User: A threonine sits in a loop just past a strand of the target, a DUF6514 family protein from Candidatus Pseudoruminococcus. How do mutations in a nanobody fare against that surface?

Target: MKHYSITVTELYDDELKQLTIYGIEYSNGERKLVITDITEDYKRLKRLVDLCNELELEVSQLNDVVEDFLSE

Starting nanobody: QVQLVESGGGSVQAGGSLRLSCAASGSTFSLNTMGWFRQAPGKEREGVAALGLGLDSTYYADSVKGRFTVSLDNAKNTVYLQMNSLKPEDTALYYCAADEGIHRLWYRPGRWKYWGQGTQVTVSA

Predicted structure:
């Protein structure tokens, strides 16, 4: 069962730049958590999300995993 | 539906301290972040500090690091902003904000769903 998916956000900043930035959503039907604004690198994030699903990551650890991902 | 009520604003001399409070009520079980923004006359609303609820994550604007501290009282669903070493440029209307998601770009106001009405902080030279 896959609980993690990628979200997409379109951003505009004060310099009129348009950015596509990706996040992670967790949902198990009862609980939902979204972490937005993680990276512009879809492929790198997709590998992380696939790993989260394969390992059945507990949602309580998601933020720590994202912090580690960002520190690479 | 979430309601946010700020308190603790006021006037203080430069170098002084104030503590802002923001009490959350309503459907608070869905919240994952709370934080503080401020807006001075003629300026855009800017992020000041934020924290993840139930997490060890805190975030600060560079202009307030070392002077301001955000904290949470889980039992009261209340977030605090301790403001020390206040400067005239800290004068602003301070808003509490809350959201159901965690936003890496926490300092952007458009990310946040729930807002308080604001409490005025005035710092005189």
């Amino acid at each position: 069962m896959k609980h993690y998916s990628i979200t997409v956000t379109e951003l505009y900043d004060d310099e009129l730049k348009q950015l596509t930035i990706y996040g992670i959503e967790y949902s198990n039907g009862e609980r939902k958590l979204v972490i937005t604004d993680i990276t512009e690198d879809y492929k790198r994030l997709k590998r992380l999300v696939d790993l989260c699903n394969e390992l059945e990551l507990e949602v309580s650890q998601l933020n720590d995993v994202v912090e580690d991902f960002l520190s690479e | 539906q979430v309601q946010l009520v700020e308190s603790g604003g006021g006037s203080v001399q430069a170098g002084g301290s104030l503590r802002l409070s923001c009490a959350a009520s309503g459907s608070t079980f869905s919240l994952n972040t709370m934080g503080w923004f401020r807006q001075a006359p003629g300026k855009e609303r800017e992020g000041v500090a934020a924290l993840g609820l139930g997490l060890d994550s805190t975030y600060y604007a560079d202009s307030v690091k070392g002077r301001f501290t955000v904290s949470l009282d889980n039992a009261k669903n209340t977030v605090y902003l301790q403001m020390n070493s206040l400067k005239p440029e800290d004068t602003a209307l301070y808003y509490c904000a809350a959201d159901e998601g965690i936003h890496r770009l926490w300092y952007r106001p458009g990310r946040w769903k729930y807002w308080g009405q604001g409490t005025q902080v005035t710092v005189s030279a």

Expert: Every structure and effect here is a prediction, with no binding measurements behind it. Numbering runs sequentially along each chain, without an antibody scheme. Mutations are always in the nanobody, and each design is compared with its parent, the best so far. The starting nanobody cannot be placed confidently on the target.

User: What does S57A in CDR2 do?

Expert: With S57A, predicted affinity rises, and this design becomes the parent. The nanobody now has a credible pose, with A57 resting against N63 in a target helix. A small nonpolar side chain may suit that spot better than a hydroxyl.

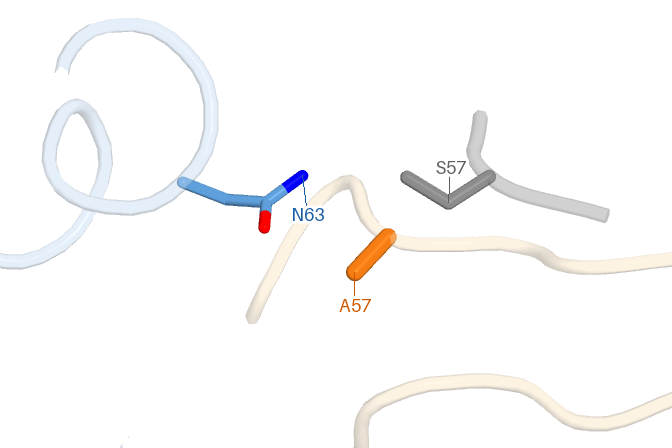
S57A beside target N63, with the old side chain gray, the new one orange and target residues blue. Each close-up shows one of several predicted models, with close polar atoms joined by dashes; the text goes by what most predictions agree on, which may be fewer bonds.

User: And going smaller, with A57G?

Expert: A57G is a predicted loss, so alanine stays. The methyl that met target N63 is gone, and the pose becomes uncertain. Since serine also gives no reliable pose, the plain methyl seems to matter.

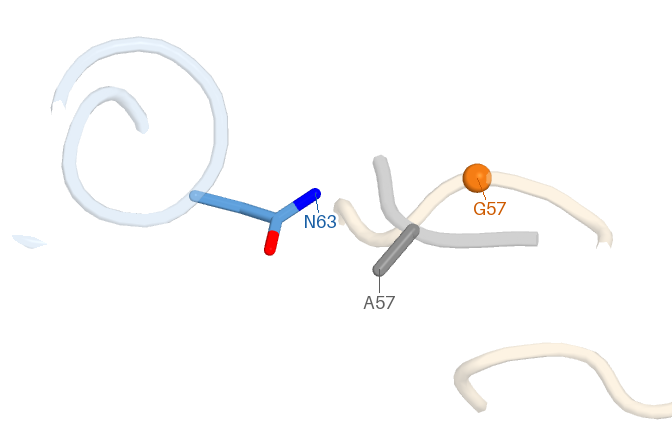
A57G beside target N63.

User: What about G101Y in CDR3?

Expert: G101Y brings a large predicted gain and is carried forward. Glycine only grazes target V34, whereas tyrosine lies against both V34 and T36, the loop threonine. The ring probably supplies packing surface that glycine lacks. Elsewhere, nanobody L55 picks up target I35 and N63, while nanobody I102 leaves target L33.

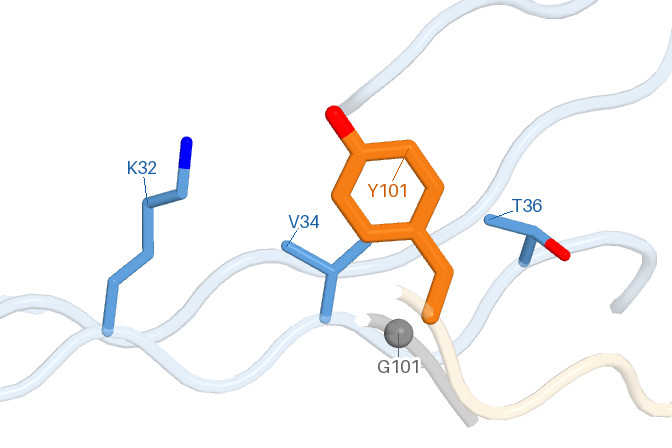
G101Y with target K32, V34 and T36.

User: How does Y59Q in CDR2 fare?

Expert: Y59Q is inferior by the score. The tyrosine brushes target N63 and E67, and glutamine keeps only the faint E67 contact. Nanobody L55 also loses target I35 and N63, so the ring may help position CDR2.

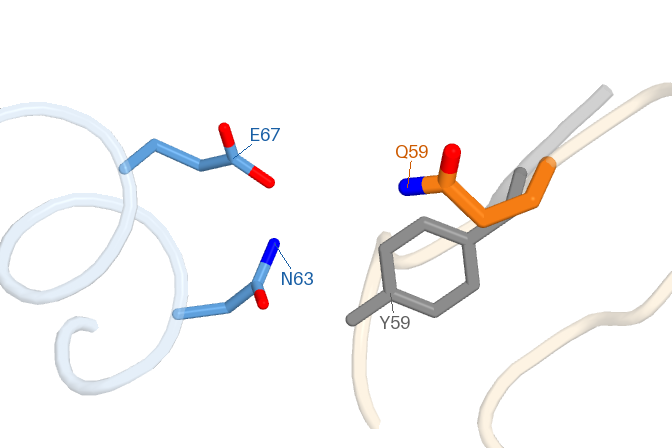
Y59Q near target N63 and E67.

User: What if L55G, Y59K and R108V come together?

Expert: Predicted affinity falls sharply with L55G, Y59K and R108V, and no dependable pose remains. In the parent, L55 sits against target I35 and N63, Y59 skims N63 and E67, and R108 in CDR3 just reaches D13. Removing the leucine's packing is a plausible cause, but the three effects cannot be separated.

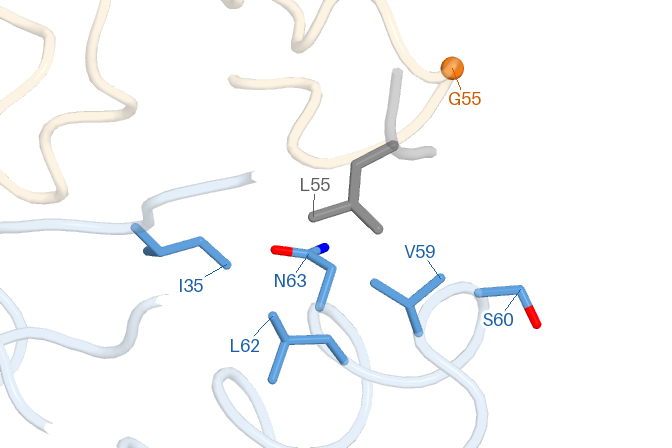
L55G laid onto the parent's pose, with target I35, V59, S60, L62 and N63.

User: And F29I and N32S in CDR1, with Y101F?

Expert: Together, F29I, N32S and Y101F are predicted to be harmless but no improvement, so the parent stays. Nanobody position 29 has no lasting target contact either way, and S32 gives up the asparagine's contact with target L33. F101 still covers target V34 and T36.

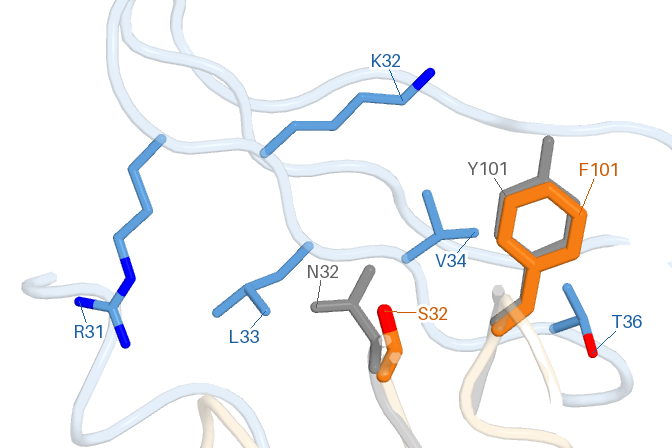
Y101F and N32S with target R31, K32, L33, V34 and T36.

User: What does Y59E do?

Expert: Y59E is predicted to be very harmful. It replaces the ring's light contacts with a negative charge close to target E67, and nanobody L55 loses target N63. Repulsion probably explains why the penalty exceeds that of neutral glutamine.

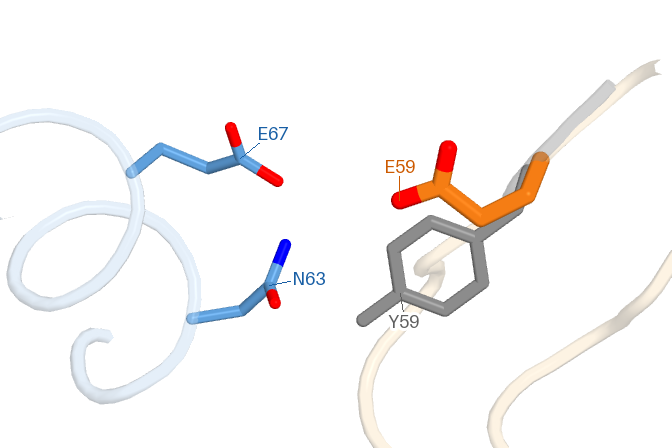
Y59E near target N63 and E67.

User: What about Y101F alone?

Expert: Y101F leaves predicted affinity about level, and tyrosine is retained. Both rings contact target V34 and T36, which suggests that the ring does the work and the hydroxyl adds little.

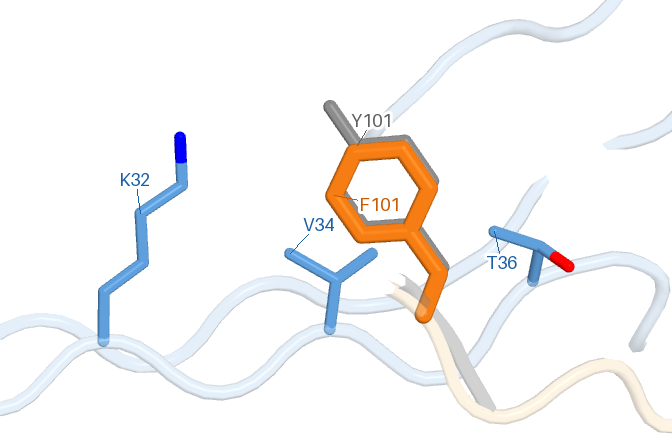
Y101F with target K32, V34 and T36.

User: How does R108H fare?

Expert: R108H gives a predicted loss. Arginine makes glancing contact with target D13, while histidine holds no consistent contact, and nanobody R111 comes away from target L11. A long, positive side chain may suit this acidic stretch better than a shorter, mostly neutral one.

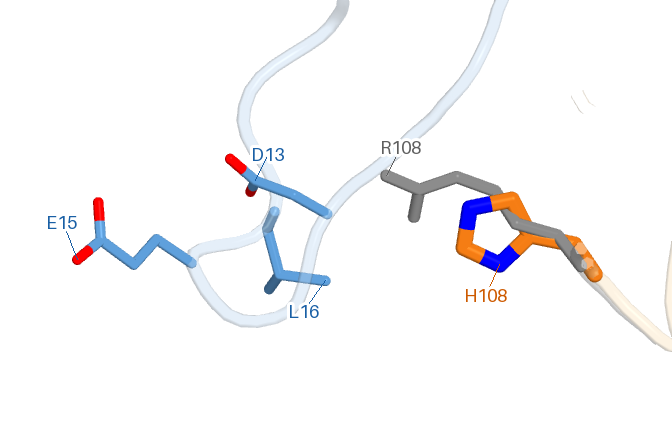
R108H near target D13, E15 and L16.

User: And F29S, D56Y and R111G together?

Expert: The design with F29S, D56Y and R111G is far inferior by the score, and its placement is uncertain. In the parent, F29 makes no lasting contact, D56 grazes target N63, and R111 lies against target L11 and forms a salt bridge with D37. Losing that charge pair could be costly, though no mutation is isolated here.

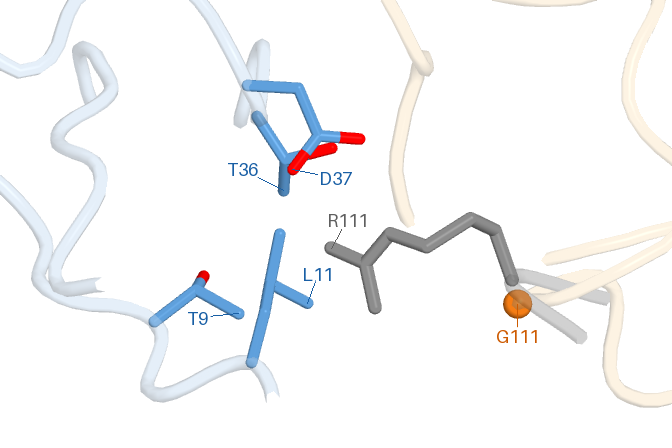
R111G with target T9, L11, T36 and D37.

User: What does L105F in CDR3 do?

Expert: L105F is predicted to be neutral and is not kept. Leucine contacts target D37, while phenylalanine also reaches L11, L19 and I21 and adds a backbone hydrogen bond to D37. The contacts do not explain why this brings no benefit.

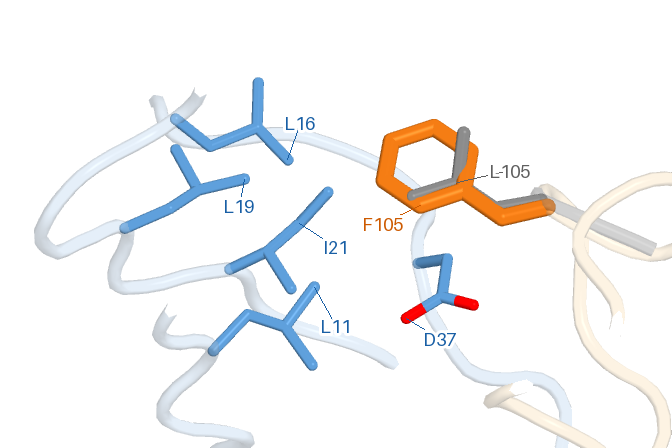
L105F with target L11, L16, L19, I21 and D37.

User: What about R108S?

Expert: Predicted affinity falls with R108S. Serine, like histidine, loses the light touch on target D13. Both results fit the idea that arginine's reach and charge are useful here.

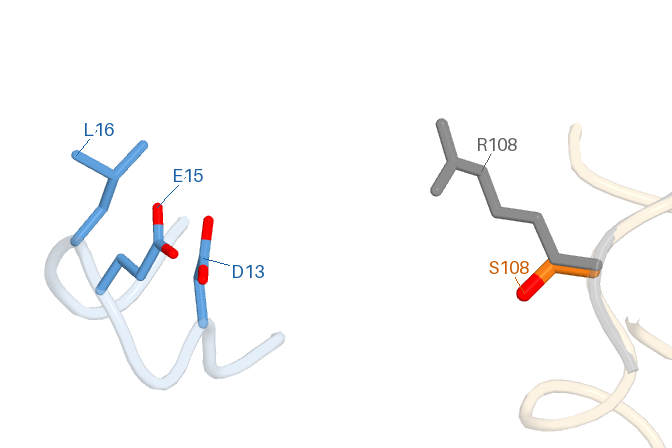
R108S near target D13, E15 and L16.

User: How do N32G, Y101F and H103F combine?

Expert: N32G, Y101F and H103F are predicted to be harmful together. G32 loses target L33, while F101 keeps V34 and T36. H103 packs against and hydrogen bonds to target T36, but F103 only skims T36 and D37. Nanobody R104 also loses target I35 and I38, although I102 gains a backbone hydrogen bond to T36. Since Y101F alone is neutral and N32S is tolerated in combination, the histidine's lost bond is a reasonable suspect, though unproven.

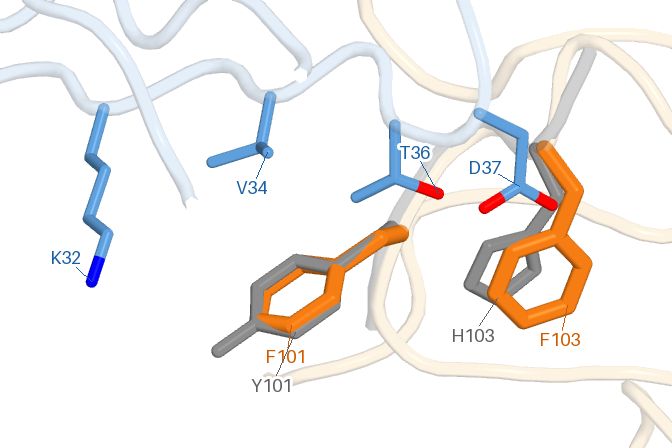
Y101F and H103F with target K32, V34, T36 and D37.

User: And T33S in CDR1, with L55Y and L105S?

Expert: The design with T33S, L55Y and L105S is superior by the score and becomes the parent. Y55 keeps the leucine's contacts with target I35 and N63, adds L33 and L62, and hydrogen bonds to the N63 backbone. Nanobody position 33 stays without a regular contact, and S105 still meets target D37. Nanobody I102 regains target L33, while R104 loses I35 and I38, and R111 loses L11. Tyrosine bridging strand and helix is the likeliest contributor, but it is not tested alone.

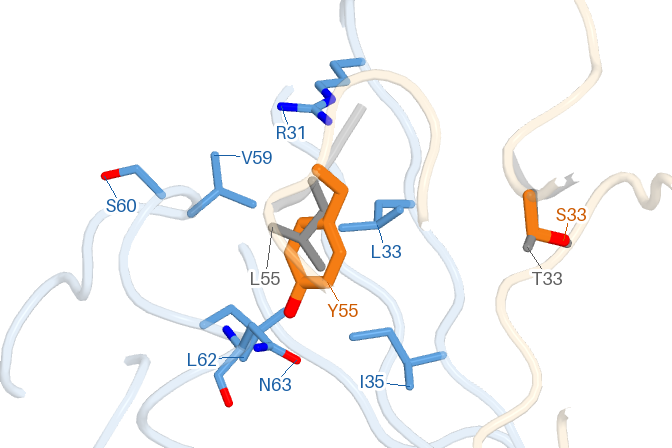
L55Y and T33S with target R31, L33, I35, V59, S60, L62 and N63.

User: What does D56G do?

Expert: D56G results in a predicted loss. In this parent, D56 makes a backbone hydrogen bond to target N63, which dwindles to a slight touch with glycine. Extra flexibility may loosen the loop.

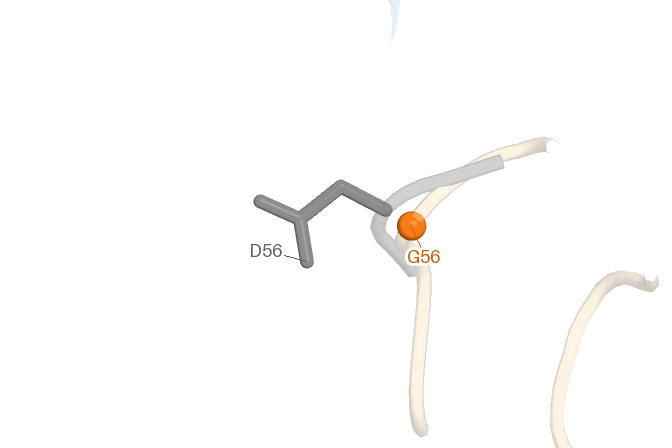
D56G, with no target residue close enough to be drawn.

User: And Y59E on this parent?

Expert: Y59E again makes predicted affinity fall steeply. The tyrosine's faint contacts with target N63 and E67 give way to a like charge beside E67. Nanobody R104 recovers target I35 and I38, and R111 recovers L11, but these apparently cannot offset the repulsion.

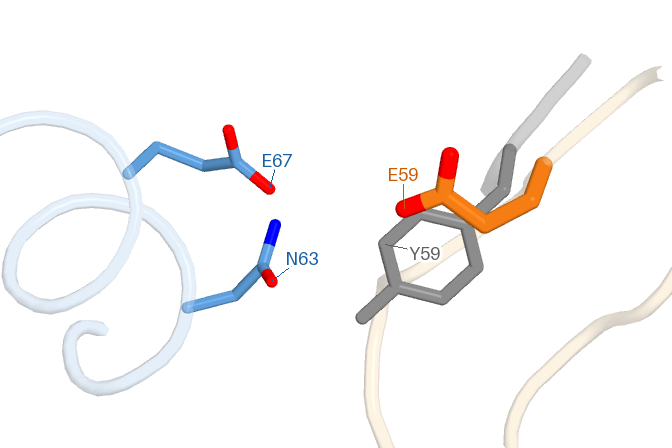
Y59E in the Y55 parent, near target N63 and E67.

User: Which design comes out best overall?

Expert: The one carrying T33S, L55Y, S57A, G101Y and L105S. It is a large predicted gain over the start, with a confidently modelled interface.

Its sequence: QVQLVESGGGSVQAGGSLRLSCAASGSTFSLNSMGWFRQAPGKEREGVAALGLGYDATYYADSVKGRFTVSLDNAKNTVYLQMNSLKPEDTALYYCAADEYIHRSWYRPGRWKYWGQGTQVTVSA

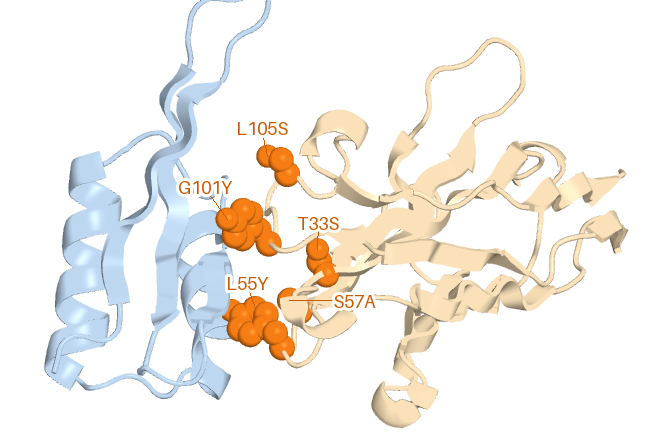
The final complex, with the target pale blue, the nanobody pale orange and side chains that differ from the start as orange spheres.

User: So what does this target want from a binder?

Expert: The predictions favor a CDR3 that runs along the target's strand and loop from L33 to D37. An aromatic ring at nanobody 101 covers target V34 and T36. Hydrophobic I102 meets target L33 and I35 and pairs backbone to backbone with V34 and T36. The target's T36 also hydrogen bonds with nanobody H103, R111 and the R104 backbone, so polar partners suit it. Positive charges answer the target's acids: R104 pairs with E67, R111 with D37, and R108 is preferred near D13.

In CDR2, they favor a large side chain such as tyrosine at 55, spanning target L33, I35, L62 and N63. Nanobody D56 and a small, nonpolar A57 meet target N63, the G54 backbone bonds to target R31, and tyrosine is preferred at 59.

They disfavor a negative charge at nanobody 59, glycine at 56, 57 or 101, and histidine or serine at 108. Extra bulk at 105 offers no predicted benefit.